The site on this Knr4/Smi1-like domain-containing protein from Paenibacillus posed a mixed chemical problem. Aromatic and aliphatic side chains lay among charged and polar groups, so a binder had to cover nonpolar surface without leaving buried polar atoms unpaired.

Target sequence: MLIKAFKEWSDQNEGQIEILAPTGKTTVMNKFKPSASEDKIKELSEYFSTPLPPDYISFLRLCNGASLFEDPEYGGESFLYSAQDVIHYNEASDNKIVVANILDDRILIDLELWSSGNEQYLLLCESLYSVEHTGSFYSNFETWLERFIISQGSKFWYWKTKRSFEE

Starting design: SDELEEEAEEFLERAEEIREEYEEELEEEEDEEEEEELEEEFEADMYDILFELADRFSKYDDPETLPLLMDVFSKIQEIIGLSR

Backbone model:
Amino acid sequence: MLIKAFKEWSDQNEGQIEILAPTGKTTVMNKFKPSASEDKIKELSEYFSTPLPPDYISFLRLCNGASLFEDPEYGGESFLYSAQDVIHYNEASDNKIVVANILDDRILIDLELWSSGNEQYLLLCESLYSVEHTGSFYSNFETWLERFIISQGSKFWYWKTKRSFEE
Amino acid sequence: SDELEEEAEEFLERAEEIREEYEEELEEEEDEEEEEELEEEFEADMYDILFELADRFSKYDDPETLPLLMDVFSKIQEIIGLSR
């Protein structure tokens, strides 16, 4: 998993990396919580009526949430939720569950898509919309996170690319 | 490894070729709307390279690989920024 290599590299500099922001080169902080315990993963998996995607569970086994690309002076605005956060911010009956908050954009797992065998289960809910108005990343959590990391924390889903995420 | 380094350098070479082509086309264009379209196409081509880079190396979970990827990624981003 690219996130594992990113965490190990980030931790070599006490969580600090340099990125190229629109305003130029800047130093940001990555904070990773310890791995989720098997008890926490079991609690999360039993909370919802549908099993969670294995790639998302693998992320929690690496770290139980993270704050990525945090401004060292003003704090973080890109959060990958812990298992506890996911339970806190979602209801057991929800079909679309929020698992990350990126500058107020919410990143969701569509449990109905996942349970139907669709590996492209990840959705976007933009900051000003309700969860009934979602777009699709056409990907799973791991692929989305890889793209988020490679883009150095950019909202790459607003880039006007020639490639379709469906490809 | 040396193979990974060669592949990463090929992404950078492709990015530089796209930049050069964009700059040649931009020199011949005076219409502001057409210049915006050229810039959008250039950015799309460059972001396509960045996504391909991620997909090519996403399966390598080795800490030694990631600094190489980030170095190439940052160089490609500087090319994008210098062309804006």
């Amino acid at each position: 998993m690219l996130i594992k290599a990113f965490k190990e590299w980030s931790d070599q500099n006490e969580g600090q990396i340099e990125i190229l922001a629109p305003t130029g080169k800047t130093t940001v902080m990555n904070k990773f919580k310890p791995s989720a315990s098997e008890d926490k993963i079991k609690e999360l998996s039993e909370y919802f009526s549908t099993p969670l995607p294995p790639d998302y569970i693998s992320f929690l086994r690496l770290c139980n949430g993270a704050s990525l690309f945090e401004d060292p002076e003003y704090g973080g605005e890109s959060f990958l939720y812990s298992a506890q956060d996911v339970i806190h911010y979602n209801e057991a009956s929800d079909n679309k569950i929020v698992v990350a908050n990126i500058l107020d954009d919410r990143i969701l797992i569509d449990l109905e898509l996942w349970s139907s065998g669709n590996e492209q289960y990840l959705l976007l809910c933009e900051s000003l919309y309700s969860v009934e108005h979602t777009g699709s990343f056409y990907s799973n959590f791991e692929t989305w996170l890889e793209r988020f990391i490679i883009s150095q924390g950019s909202k790459f889903w607003y880039w006007k690319t020639k490639r379709s995420f469906e490809e | 490894s040396d193979e990974l380094e060669e592949e990463a350098e090929e992404f950078l070479e492709r990015a530089e070729e796209i930049r050069e082509e964009y700059e040649e086309e931009l020199e011949e264009e005076e219409d502001e709307e057409e210049e915006e379209e050229l810039e959008e196409e250039f950015e799309a081509d460059m972001y396509d390279i960045l996504f391909e880079l991620a997909d090519r190396f996403s399966k390598y979970d080795d800490p030694e690989t990631l600094p190489l990827l980030m170095d190439v990624f940052s160089k490609i981003q500087e090319i994008i920024g210098l062309s804006r």

The starting design, an 84-residue minibinder, met the site with its second and third helices and served as the first lead. All structures and effects on binding were computed, not measured, and may be mistaken. Mutations always refer to the binder.

## Variant 1: position 48

The mutation D to M at position 48 replaced a second-helix residue resting against target K162. Predicted affinity was essentially unchanged. M48 lay against target R163 instead, apparently trading one contact for a comparable one.

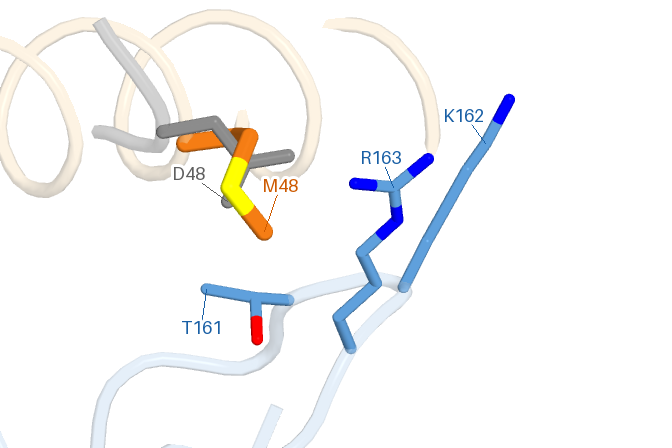
D to M at position 48 near target T161, K162 and R163, with the old side chain gray, the new one orange and target residues blue. Dashes in these pictures mark polar contacts in a single prediction; the description keeps to bonds found in a majority of the models.

## Variant 2: position 63

In the third helix, P to D at position 63 altered a residue touching target E8. No clear effect on binding was predicted. D63 hydrogen-bonded to target Q12 but brought its negative charge close to E8, and these effects may have cancelled.

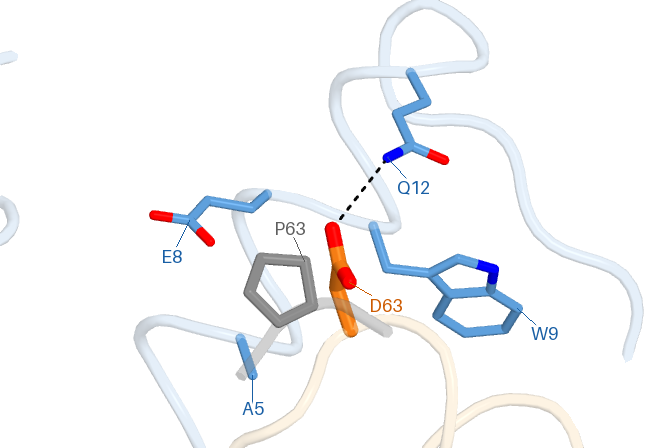
P to D at position 63, with target E8, W9 and Q12.

## Variant 3: position 67

P to A at position 67 removed a third-helix ring that lay against target W9. Predicted affinity held steady. A67 made no consistent contact, suggesting that the proline's packing contributed little.

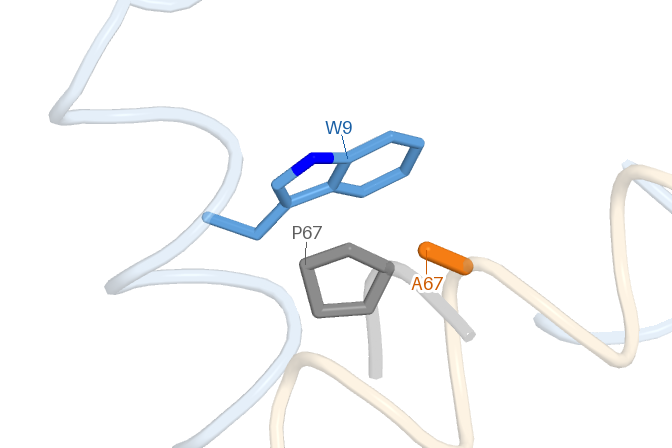
P to A at position 67, with target W9.

## Variant 4: position 73

F to K at position 73 replaced a third-helix aromatic covering target I150, S151 and Q152. The mutation was predicted to impair binding. No reliable pose emerged, but a flexible, charged chain was plausibly a poor substitute for a ring on this uncharged patch.

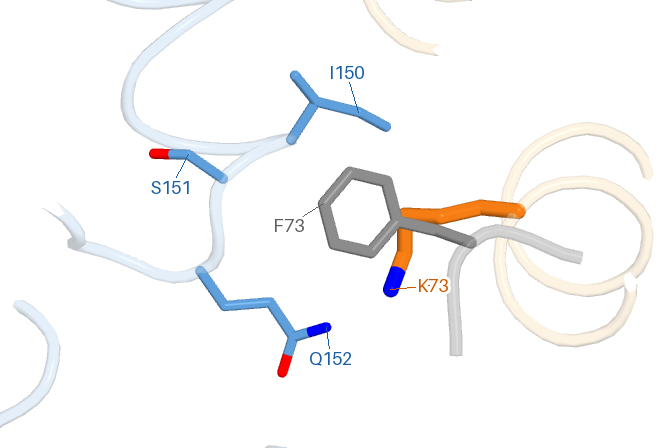
F to K at position 73, with target I150, S151 and Q152.

## Variant 5: position 51

The second-helix F51 contacted target R147, W159 and F165 before the mutation F to N at position 51. Predicted affinity stayed about level. N51 retained only W159, while binder Q77 gained a hydrogen bond to target Q152. The ring appeared dispensable.

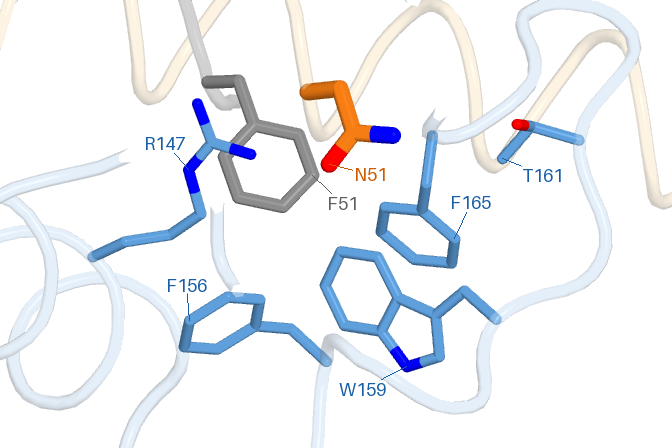
F to N at position 51, with target R147, W159 and F165.

## Variant 6: position 61

D to S at position 61 changed a loop residue that only grazed target M1 and A5. The predicted effect on binding was negligible. S61 touched target L2, probably too peripheral a contact to matter.

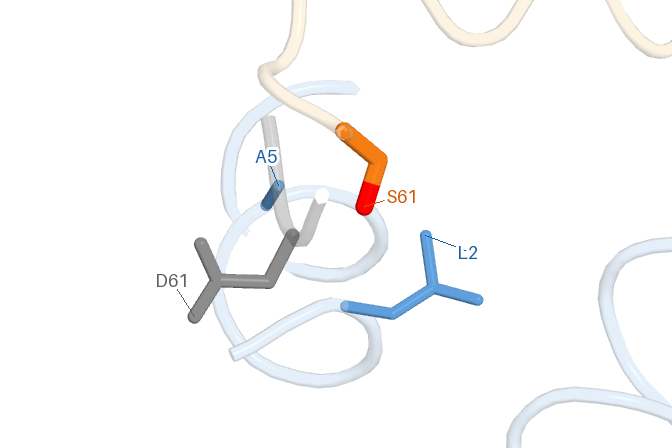
D to S at position 61 near target L2 and A5, with the old binder overlaid on the new pose.

## Variant 7: positions 45 and 50

This variant combined D to Q at position 45 with L to H at position 50, both in the second helix. D45 had formed a salt bridge with target K162, whereas L50 had no persistent contact. Predicted affinity was comparable to the current lead's. The bridge disappeared and H50 reached target W159, so either the changes offset each other or both were minor.

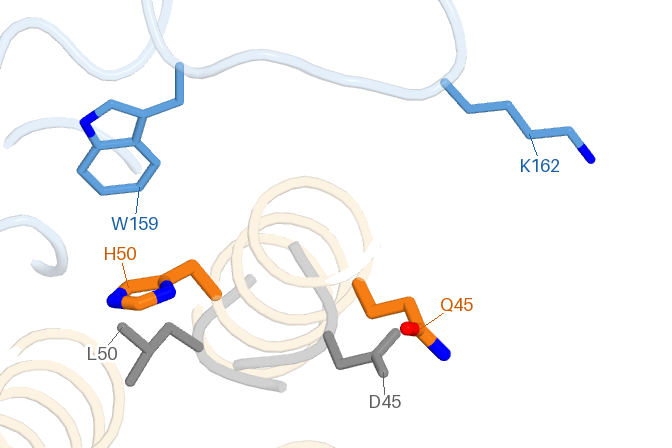
D to Q at position 45 and L to H at position 50, with target W159 and K162.

## Variant 8: positions 45 and 61

D to A at position 45 was paired with D to I at position 61, replacing the partner of target K162 and the loop residue skimming target M1 and A5. Binding was predicted to remain similar. A45 lost contact and I61 met target L2. The salt bridge again seemed expendable, although new hydrogen bonds from binder D48 and Q77 may have compensated.

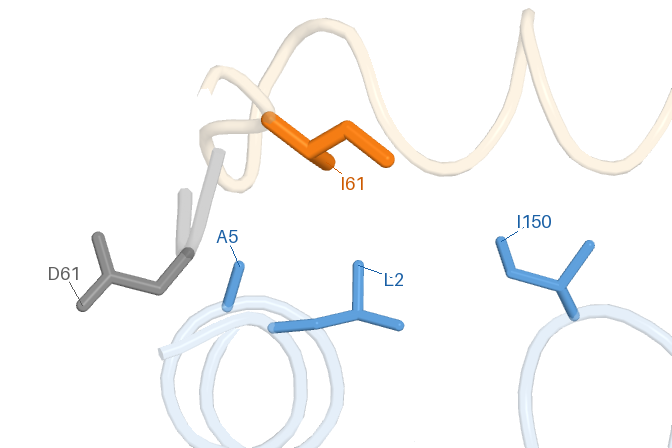
D to I at position 61 near target L2, A5 and I150, with the old binder overlaid on the new pose.

## Variant 9: positions 74 and 78

S to T at position 74 and E to P at position 78 altered third-helix residues that hydrogen-bonded to target Q152 and touched target L20, respectively. Predicted affinity decreased. The complex could not be modelled with confidence. Proline lacks the amide hydrogen that helices rely on, and branched threonine might have crowded Q152, but neither mutation was tested alone.

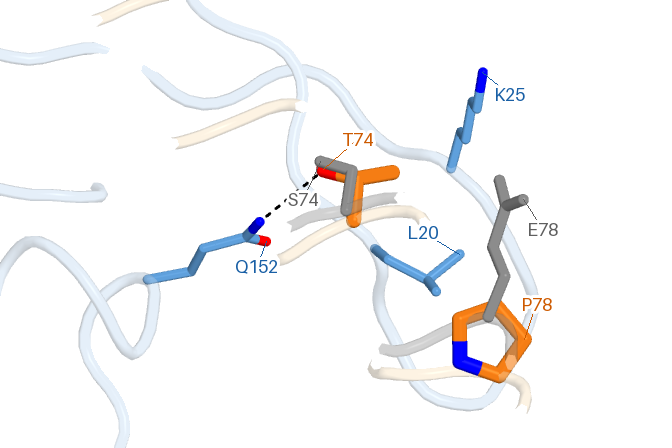
S to T at position 74 and E to P at position 78, with target L20, K25 and Q152.

## Variant 10: positions 58 and 73

S to T at position 58, in the second helix against target E146, accompanied F to Y at position 73, over target I150, S151 and Q152. The pair left predicted affinity about the same. T58 stayed on E146. Y73 kept the ring's contacts, reached target W159 and hydrogen-bonded to the S151 backbone. Unlike lysine, tyrosine preserved aromatic packing, which probably explained why it was tolerated.

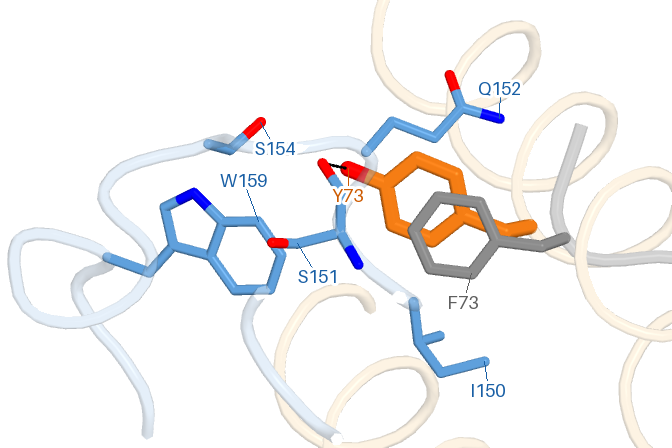
F to Y at position 73, with target I150, S151, Q152 and W159.

## Variant 11: positions 62 and 67

D to N at position 62 changed a loop residue brushing target A5, and P to Q at position 67 changed one resting on target W9. Neither a gain nor a loss in binding was predicted. N62 remained marginal, while Q67 packed against W9 and hydrogen-bonded to it. Contacts lost by binder P63 and L66 may have offset that bond.

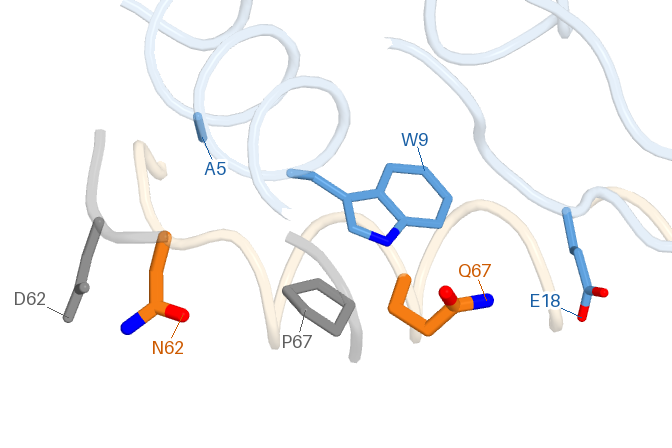
D to N at position 62 and P to Q at position 67, with target A5, W9 and E18.

## Variant 12: position 70

M to F at position 70 replaced a third-helix side chain lying against target W9, I149 and I150. This mutation was predicted to improve binding, and the variant became the current lead. F70 contacted target F6, W9 and Q152 and formed a backbone hydrogen bond with Q152. A rigid ring probably filled this aromatic pocket better than flexible methionine.

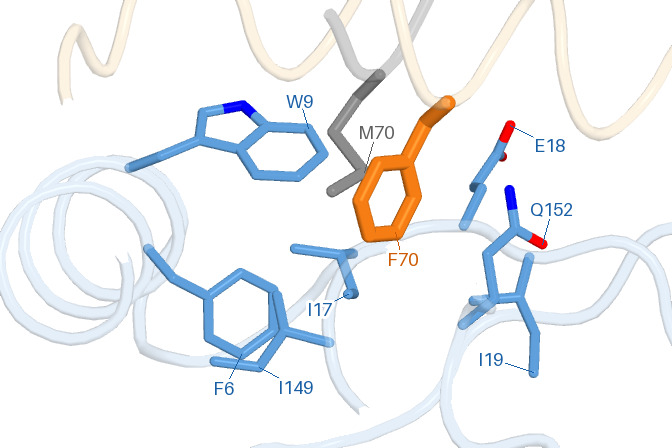
M to F at position 70, with target F6, W9, I149 and Q152.

## Variant 13: position 51

In the current lead, F51 touched target W159, R163 and F165, and F to Y at position 51 gave it a hydroxyl. Predicted affinity showed no clear shift. Y51 kept those contacts and hydrogen-bonded to target R147, a bond that may have merely replaced one to water.

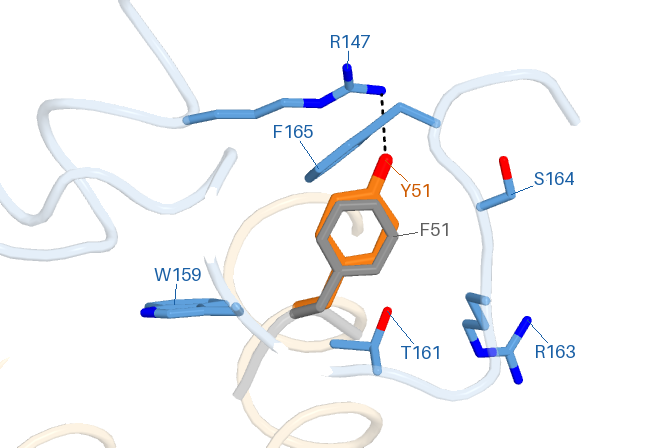
F to Y at position 51, with target R147, W159, R163 and F165.

## Variant 14: positions 50 and 70

L to F at position 50 was combined with F to Q at position 70. L50 now touched target W159, and F70 sat against target F6, W9 and Q152. The variant roughly matched the current lead in predicted affinity. F50 spread across target I150, S151 and W159. Q70 left F6 but kept W9 and hydrogen-bonded to Q152 and the target E18 backbone. Gains and losses may have balanced.

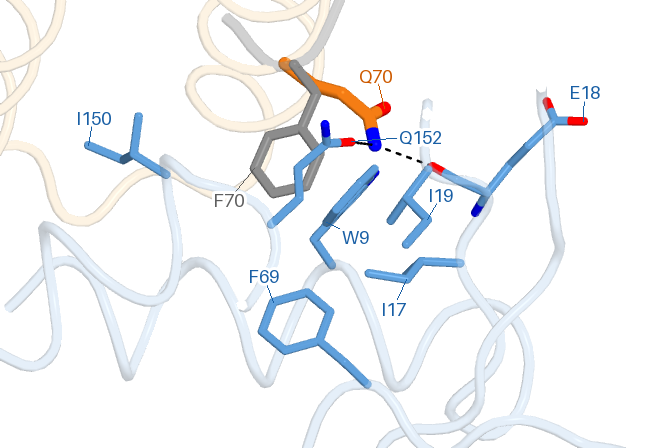
F to Q at position 70, with target W9, E18 and Q152.

## Variant 15: position 70

F to Q at position 70 was next made alone, removing the ring from target F6, W9 and Q152. Predicted affinity decreased. Q70 touched W9 and hydrogen-bonded to Q152, but lacked the F6 contact and the E18 bond. The polar amide apparently could not replace aromatic packing, which suggested that F50 had compensated in the preceding variant.

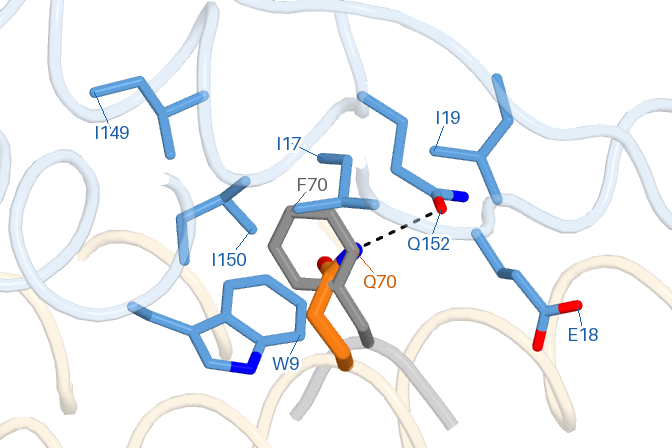
F to Q at position 70 as a single mutation, with target W9, I149, I150 and Q152.

## Variant 16: position 47

Y to N at position 47 shortened a second-helix side chain resting on target W159. Predicted affinity increased, making this variant the current lead, with F70 retained. N47 still touched W159 and added a hydrogen bond to the target K160 backbone, while binder A44 and D48 gained packing and a hydrogen bond, respectively, with target T161. The small amide probably let the helix settle against this loop.

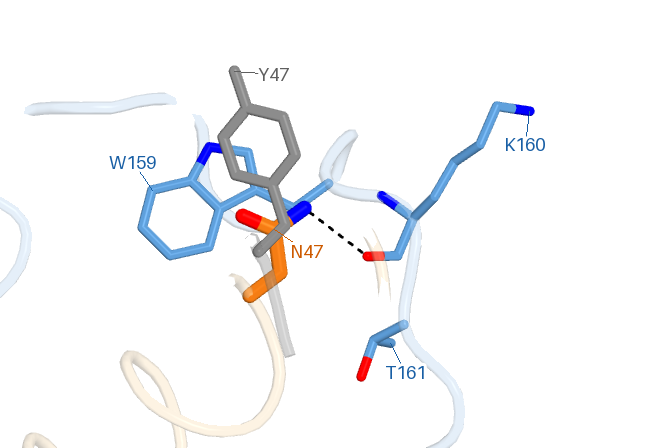
Y to N at position 47, with target W159, K160 and T161.

## Variant 17: positions 54 and 73

A to L at position 54 was made together with F to Y at position 73. The second-helix A54 had touched only target I150, while F73 covered target I150, S151, Q152 and W159. The pair was predicted to improve binding greatly, and both mutations entered the current lead.

L54 packed against target R147, I150, S151, F156 and W159, and Y73 gave up I150 but hydrogen-bonded to the S151 backbone. Leucine plausibly filled a hydrophobic gap left by alanine. Y73 had brought no evident benefit in variant 10, but the background differed, so the gain could not be assigned to either mutation alone.

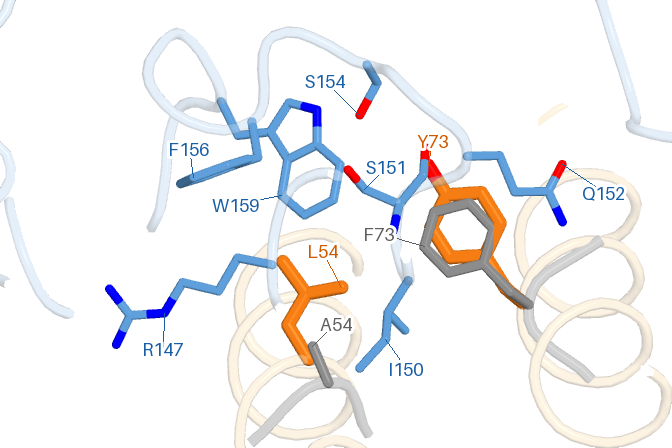
A to L at position 54 and F to Y at position 73, with target I150, S151, F156 and W159.

## Variant 18: positions 62 and 67

D to R at position 62 reversed the charge of the loop residue grazing target A5, and P to F at position 67 enlarged the residue against target W9. Predicted affinity decreased sharply. R62 had no stable contact, F67 stayed on W9, and binder P63 lost its contacts with target E8 and W9. The start of the third helix may have shifted, but the contacts did not explain so large a loss or separate the mutations.

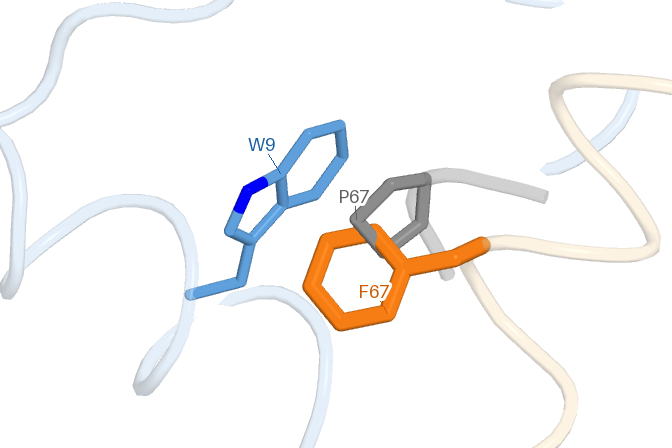
P to F at position 67, with target W9.

## Final design and requirements of the site

Variant 17 was the best overall, carrying N47, L54, F70 and Y73. Its interface was modelled with confidence, and its predicted affinity far exceeded that of the starting design.

Final sequence: SDELEEEAEEFLERAEEIREEYEEELEEEEDEEEEEELEEEFEADMNDILFELLDRFSKYDDPETLPLLFDVYSKIQEIIGLSR

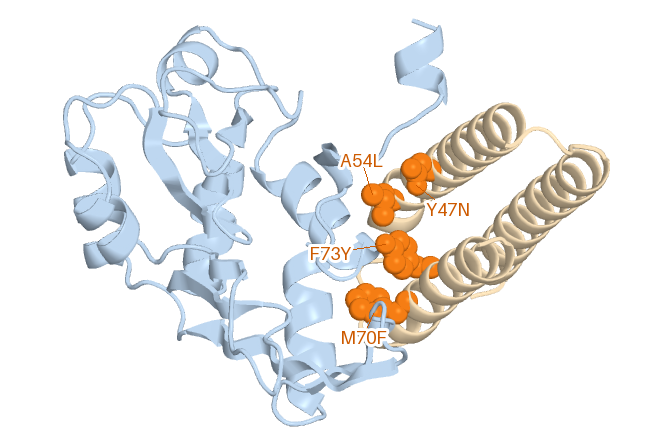
The final complex, with the target pale blue, the binder pale orange and side chains that differ from the start as orange spheres.

The predictions favored an aromatic ring at binder position 70, in the pocket that finally included target F6, W9, I17, I19, F69 and I149, with binder L66 packed alongside. They also favored leucine at position 54, against target I150, F156 and W159, together with tyrosine at position 73, whose ring covered the surface while its hydroxyl could pair with the S151 backbone. At position 47, a small amide able to reach the target K160 backbone was preferred to tyrosine.

Positions 45, 48, 51, 61 and 63 tolerated substitution, and extra hydrogen bonds alone did not reliably increase predicted affinity. The predictions argued against lysine at position 73, glutamine at position 70 without compensating packing, and the pairs T74 with P78 and R62 with F67. Overall, they favored well-filled hydrophobic pockets bordered by hydrogen bonds to the target's backbone.